The starting design is a 73-residue minibinder with three helices, set against a cyclic nucleotide-binding domain-containing protein from Synechococcus sp. RSCCF101. Its first helix lies along a largely helical, hydrophobic face of the target, with the other two helices contacting the edges. All structures and outcomes here are computed, and no affinity has been measured.

Target: MLNRAAGERVAFPTGTPIFRQGADVRSIYAICRGVVDVEERDQQRMRYGAGDLFSYQDILLPNAVHTNSAVAATPVELVRVERLNFLNLVHLHPTLVIQLLAQQHRRLREQRANGSCWF

Starting binder: SSEFEKYVILLVLAYFILVAIMDGKNSPELKRAFKESMDEFYEQTKDDPELQKKVFKKAKKIVKEYKKILKKL

Predicted starting complex, target first:
């Protein structure tokens, strides 16, 4: 879906914050390799892996600053796509939206079934 | 994580699919994705009509702002 022309390839070692709660919302991230933990509401965490996108929620609402933090749970390779480029991709490539819908449906079902993330 | 915000995001994404369909990209996959998302939203919120109203109002406002931004691209 996202390719090198759409964004910037970046890498982080385990434990590295990708963004912190309160930082300006600038980008969406696609995971090429590894696992990212995103902390929703203090003690609740959502885990994202290869093929997933994260941070789209703060862009879509929109929020000026991140409402949560994202941390590399393993070594990660990401594609970082700036906000306007992401919105253009969504407009031009509706299959990206279908992928995001699948992720959003999964999150809604997990919230109802469990109510918490172990991290 | 606010349940409200998660449903707003769902409807914003569904709206982007709807815009693509209205622009002539009316594949069966897009139509199915839109229908499934709206069915999910209604099924999950059917017992809370105030939540439905708030989510729709917020999502429509967000999408209107994004249409303005996309015209500049």
């Amino acid at each position: 879906m996202l390719n090198r022309a759409a964004g910037e390839r970046v890498a982080f070692p385990t434990g590295t914050p990708i963004f912190r709660q309160g930082a300006d919302v600038r980008s969406i991230y696609a995971i090429c390799r590894g696992v990212v933990d995103v902390e929703e509401r203090d003690q609740q965490r959502m885990r994202y892996g290869a093929g997933d996108l994260f941070s789209y929620q703060d862009i879509l609402l929109p929020n000026a600053v991140h409402t949560n933090s994202a941390v590399a749970a393993t070594p990660v390779e990401l594609v970082r796509v700036e906000r306007l480029n992401f919105l253009n991709l969504v407009h031009l490539h509706p299959t990206l939206v279908i992928q995001l819908l699948a992720q959003q449906h999964r999150r809604l079902r997990e919230q109802r079934a469990n109510g918490s993330c172990w991290f | 994580s606010s349940e409200f915000e998660k449903y707003v995001i769902l409807l914003v994404l569904a709206y982007f699919i709807l815009v693509a369909i209205m622009d002539g990209k009316n594949s069966p996959e897009l139509k199915r994705a839109f229908k499934e998302s709206m069915d999910e939203f209604y099924e999950q919120t059917k017992d809370d009509p105030e939540l439905q109203k708030k989510v729709f109002k917020k999502a429509k406002k967000i999408v209107k702002e994004y249409k303005k931004i996309l015209k500049k691209l």

On helix 1, the binder's Ile9, Leu10, Leu13, Phe16 and Ile17 cover a surface that includes the target's Leu60, Leu61, Val97 and Leu101, while its Lys6 reaches a more polar region. Helix 2 meets the target's Pro94, Ile98 and His105, and helix 3 its Leu60, Leu87 and His91. Each mutant is made from, and compared with, the best design so far, which I call the parent.

For this binder, E65K is predicted to be binding-neutral. Glu65, on helix 3, has no lasting contact with the target, and lysine only grazes the target's Pro62. The site is probably too peripheral for a charge reversal to matter, and the parent stays.

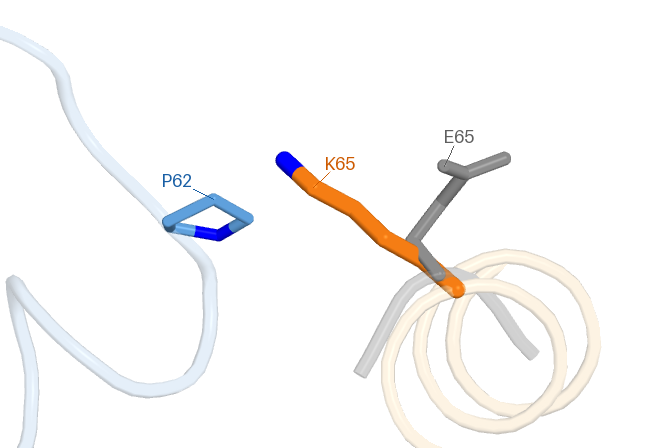
E65K near the target's Pro62, with the old side chain gray, the new one orange and target residues blue. Only one of the repeated predictions is pictured each time, with dashes for its possible hydrogen bonds; the text follows the consensus of the predictions, so the two can differ.

The E3D+L13Q+I17T mutant, modelled with the target, is seemingly a far weaker binder. It cannot be placed with confidence. In the parent, Leu13 sits among the target's Leu60, Val97, Leu100, Leu101 and Gln104, and Ile17 rests on Val97 and Leu101, whereas Glu3 hardly reaches the target. Putting polar groups on that greasy surface is the likely problem, though the changes are not separated.

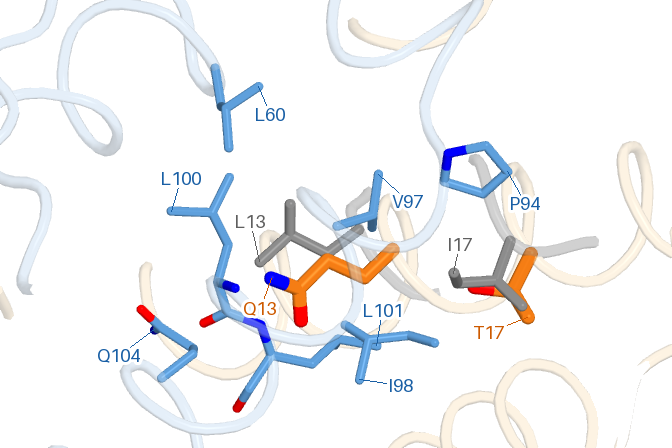
L13Q and I17T laid onto the parent's pose, with target residues including Leu60, Val97 and Leu101.

The predicted affinity of E5Q, set against the parent, comes out behind. Glu5 on helix 1 lies against the target's Leu61, which glutamine only brushes. The binder also loses the salt bridge from Lys6 to the target's Glu40, and its Gln44 leaves the target's Arg112. Why such a mild swap reaches so far is unclear.

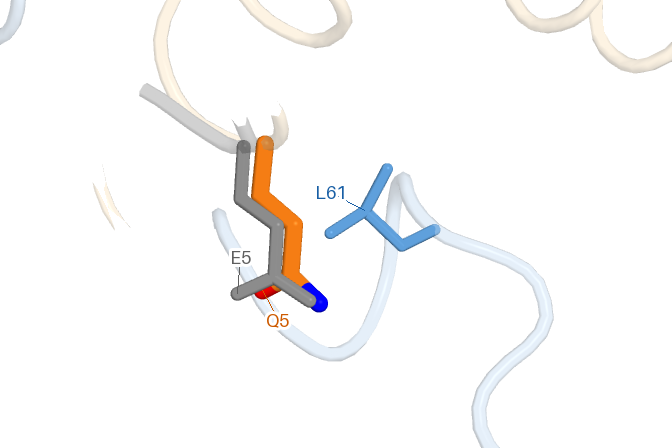
E5Q beside the target's Leu61.

A20G+L30S+I62T is predicted to hinder binding severely. Each change trims a nonpolar side chain on a different helix. Gly20 and Ser30 both lose the target's Pro94, although serine keeps Ile98, and Thr62 meets Leu60 in place of Leu61. The binder shifts, making new contacts near its N-terminus while losing hydrogen bonding and a salt bridge at Lys6. Together, the original side chains may hold it in register.

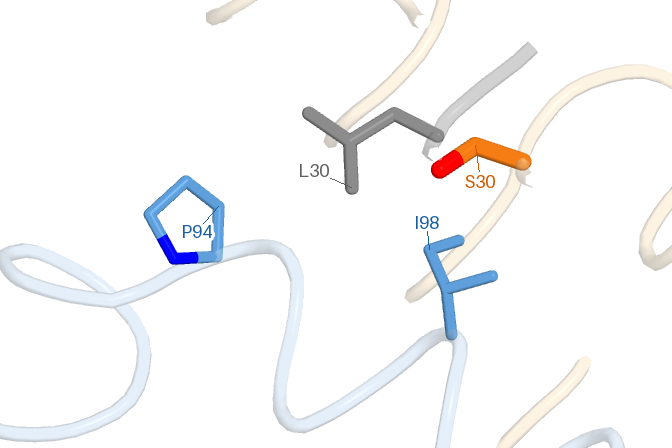
L30S with the target's Pro94 and Ile98.

Modelled in the complex, L13Y looks like a much weaker binder. Tyrosine keeps most of leucine's partners, reaches the target's Phe86 and hydrogen-bonds to the backbone of its Tyr56. However, the binder's Glu5, Val8 and Ile9 all lose the target's Leu61. I infer that the ring is too bulky here and costs more in neighbouring packing than it gains locally.

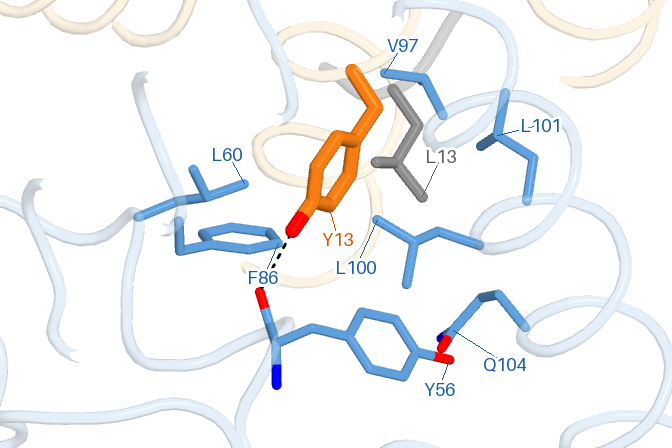
L13Y among the target's Tyr56, Leu60, Phe86, Val97, Leu100, Leu101 and Gln104.

L30K comes out far behind the parent in predicted affinity. Leu30, on helix 2, covers the target's Pro94 and Ile98, and with lysine there no reliable pose emerges. Those nonpolar partners offer nothing to offset a charge. This single change suggests that position 30 needs to stay hydrophobic, which also fits the earlier serine mutant.

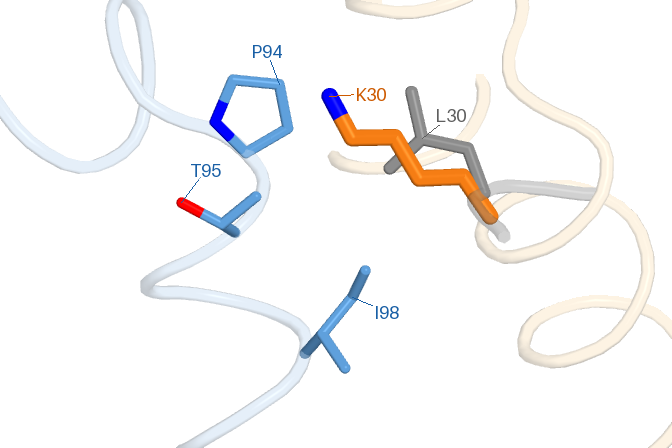
L30K laid onto the parent's pose, near the target's Pro94, Thr95 and Ile98.

Y66V is expected to hinder binding badly. From helix 3, Tyr66 hydrogen-bonds to the backbone of the target's Ile59 and lies against Leu60 and Leu87. Valine loses that bond and scarcely reaches either leucine, and helix 1 gives up contacts with the target's Leu61 and Glu40. A short, β-branched side chain may fill this space poorly, and it is also less comfortable in a helix.

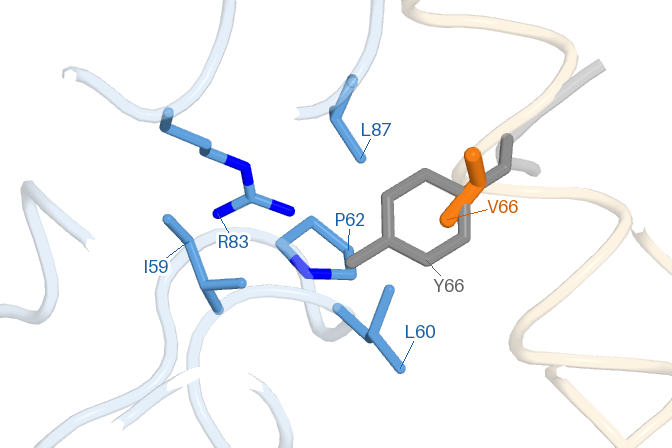
Y66V with the target's Ile59, Leu60, Pro62, Arg83 and Leu87.

The modelled L10F+L13V+F16Y mutant appears to be a far weaker binder. It has no dependable pose. All three sites are on the contact face of helix 1: Leu10 meets the target's Gln104 and His105, Leu13 the central hydrophobic patch, and Phe16 the target's Val90 and Val97. The changes stay largely nonpolar, so shape probably matters too, but none can be blamed individually.

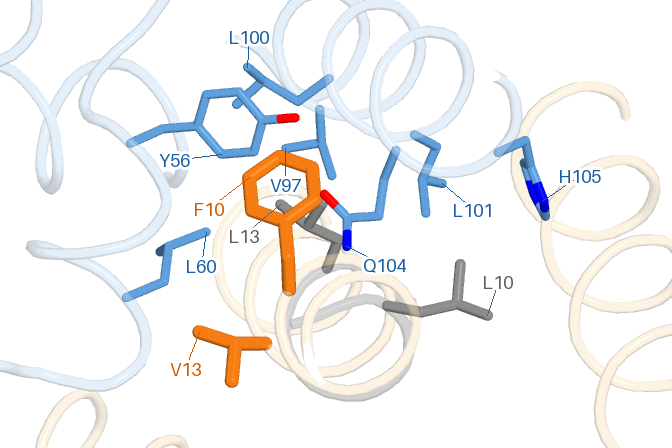
L10F and L13V laid onto the parent's pose, with target residues including Leu60, Leu101, Gln104 and His105.

Set against the parent, S2K+E3L+L70F comes out ahead in predicted affinity. At the start of helix 1, Lys2 reaches the target's Gln43 where serine had no stable partner, and Leu3 settles against Gln111 and Arg112 where glutamate only skimmed Gln111. On helix 3, Phe70 keeps leucine's contact with the target's His91. Helix 1 also gains packing on Leu60 and Leu101 while losing some on Leu61. The extra coverage plausibly helps, though the credit is shared. This becomes the parent.

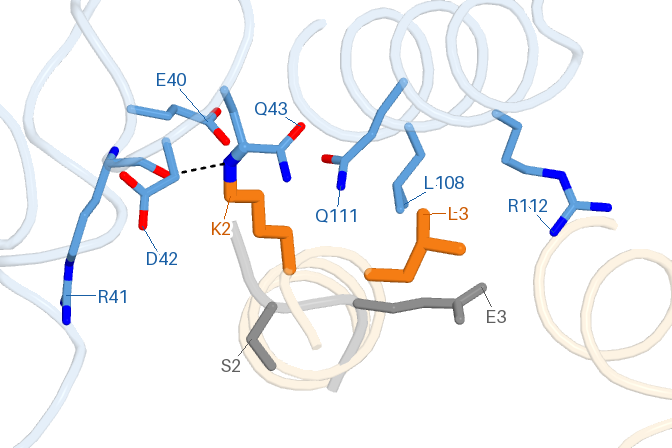
S2K and E3L with target residues including Asp42, Gln43, Gln111 and Arg112.

On this new parent, Y66L is predicted to be binding-neutral. Like valine, leucine gives up the hydrogen bonding to the target backbone and only brushes Leu60 and Leu87. Meanwhile, the binder's Leu3 and Phe4 pick up the target's tail, from Ser116 to Trp118. Tyrosine is evidently not essential here. Leucine's helix preference or the new tail contacts might explain why it fares better than valine, but the parents differ too. Tyr66 stays.

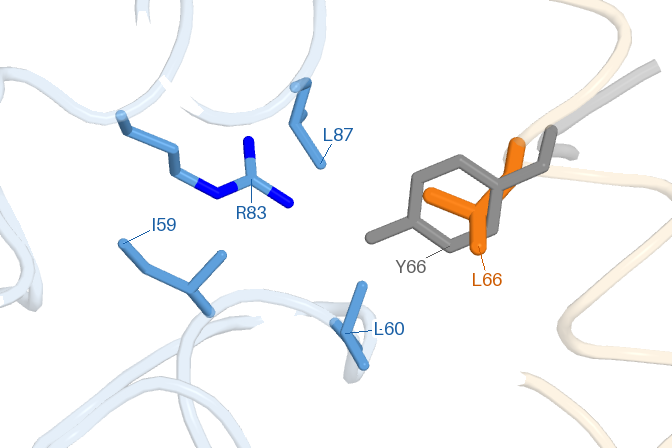
Y66L with the target's Ile59, Leu60, Arg83 and Leu87.

K6E+V63A+Y66L, modelled with the target, is seemingly a far weaker binder. No trustworthy pose is found. The parent's Lys6 forms a salt bridge with the target's Glu40 and hydrogen-bonds to Gln104 and Gln111, while Val63 on helix 3 has no regular target contact. Since Y66L alone was tolerated, the cause presumably lies in the other changes or in the combination.

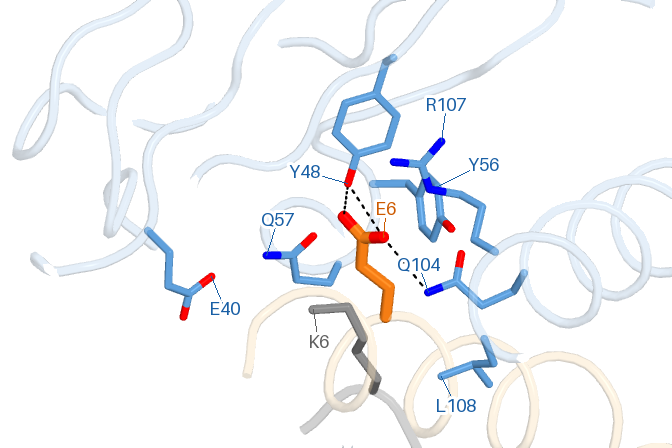
K6E with target residues including Glu40, Gln104, Arg107 and Leu108.

The computed affinity of L13E falls far behind the parent's. Again the binder cannot be placed reliably. A carboxylate among the target's Leu60, Val97, Leu100 and Leu101 would have to shed water without finding an opposite charge. Together with the tyrosine result, this suggests that position 13 is selective for both size and hydrophobicity.

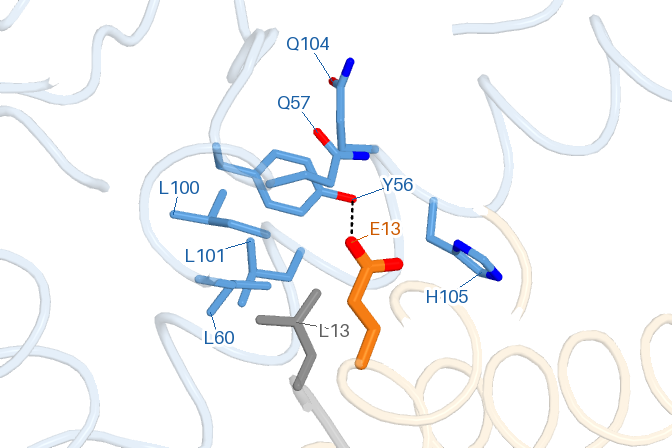
L13E with target residues including Leu60, Leu100, Leu101 and Gln104.

For this binder, K6D is predicted to help binding. Aspartate trades the salt bridge to the target's Glu40 for one to Arg107, a like charge that sat close to Lys6 in the starting design. It hydrogen-bonds to Gln104 and Gln111, and the binder's Glu5 regains Leu61, although Leu3 loses packing. Negative charge at position 6 therefore cannot by itself explain the K6E combination. Glutamate's extra length or its companion changes may have mattered. K6D is carried forward.

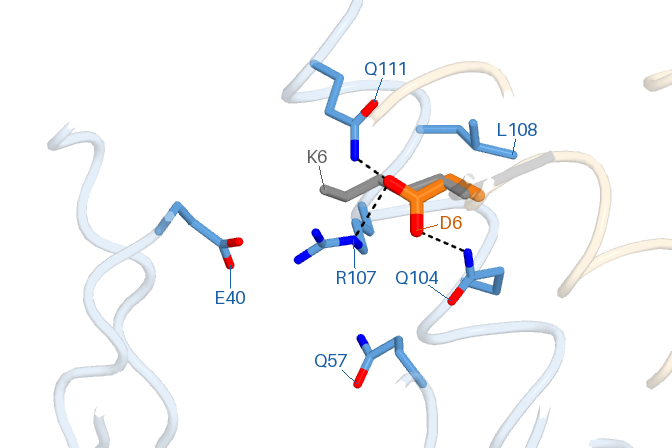
K6D with target residues including Glu40, Gln104, Arg107 and Gln111.

In the model, I9V+E40D+L51F seems no different as a binder. Val9 keeps isoleucine's contacts with the target's Gln57, Leu61 and Gln104 and adds Tyr56. The binder's Asp40, on helix 2, still meets the target's His105, and position 51 on helix 3 has no persistent target contact either way. With the interface so little altered, a tie is unsurprising, and the parent stays.

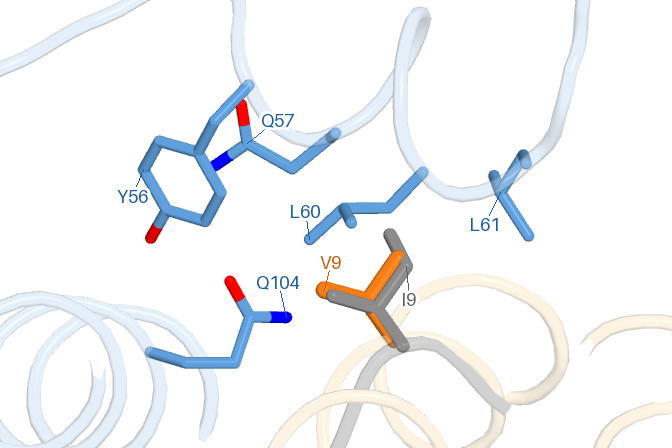
I9V among the target's Tyr56, Gln57, Leu60, Leu61 and Gln104.

The predicted affinity of I9V+D48Y+V63A comes out ahead of the parent's. Val9 makes the same contacts as in the previous mutant, and Ala63 stays off the interface. Tyr48, in the binder loop before helix 3, just reaches the target's Trp118, and the binder's Leu3 gains Gln111, Ser116 and Cys117. Better engagement of the target's tail is a plausible reason, but no single change is isolated. All three go into the parent.

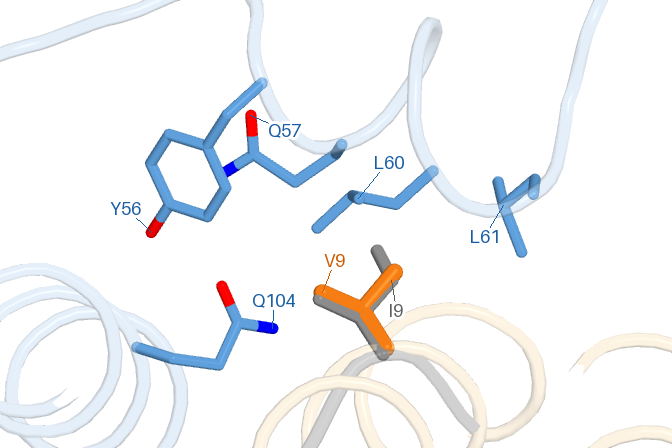
I9V in this mutant, with the target's Tyr56, Gln57, Leu60, Leu61 and Gln104.

K2Y+E29A+E40V is expected to be binding-neutral. Tyr2 exchanges lysine's salt bridge with the target's Asp42 for packing and a hydrogen bond to the backbone of Arg41. On helix 2, Ala29 largely lets go of the target's Ile98, and Val40 keeps His105 but loses a salt bridge to Arg112. Either these edge contacts contribute little or the gains and losses cancel. The parent is kept.

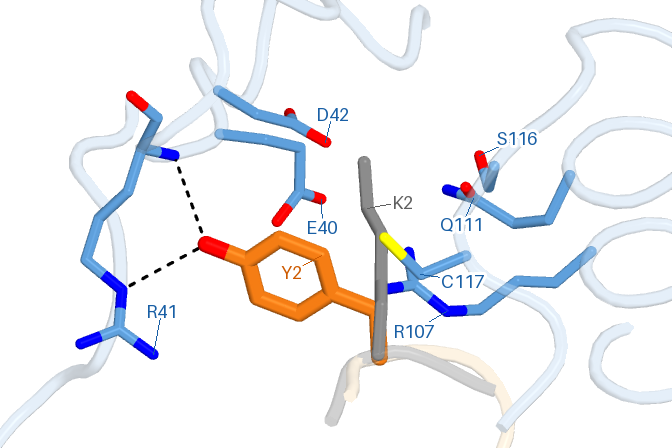
K2Y with target residues including Arg41, Asp42 and Gln111.

The best design overall carries S2K+E3L+K6D+I9V+D48Y+V63A+L70F. It has a confidently modelled interface and is predicted to bind far better than the start.

Final binder: SKLFEDYVVLLVLAYFILVAIMDGKNSPELKRAFKESMDEFYEQTKDYPELQKKVFKKAKKIAKEYKKIFKKL

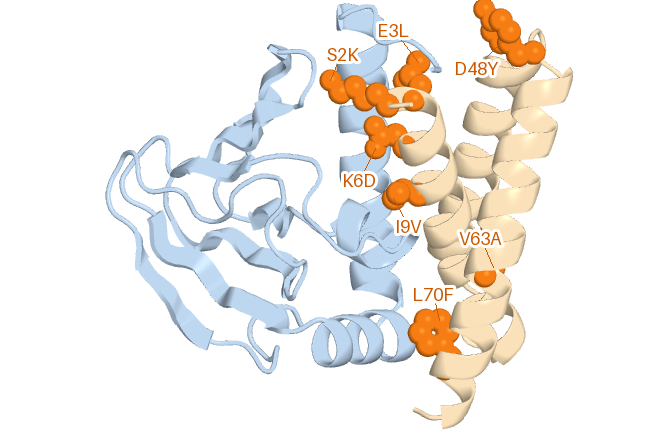
The final complex, with the target pale blue, the binder pale orange and the side chains that differ from the start as orange spheres.

The predictions favor a close-fitting hydrophobic face on helix 1, centred on Leu13 against the target's Leu60, Val97, Leu100 and Leu101. The binder's Leu10, Phe16 and Ile17 flank it, though they were changed only in combinations, and either valine or isoleucine suits position 9. Leu30 is the preferred cover for the target's Pro94 and Ile98. On helix 3, position 66 takes tyrosine or, in the parent tested, leucine.

At the polar end, the models favor Asp6 paired with the target's Arg107, and glutamate over glutamine at binder position 5. They also favor the combinations bringing in Lys2, Leu3, Tyr48 and Phe70, with the binder's N-terminus ending up against the target's tail around Trp118. Binder positions 2, 29, 40, 51 and 65 appear more forgiving. What they argue against is charge or extra bulk at position 13, lysine at 30, valine at 66, and shrinking or reshaping several hydrophobic contacts at once.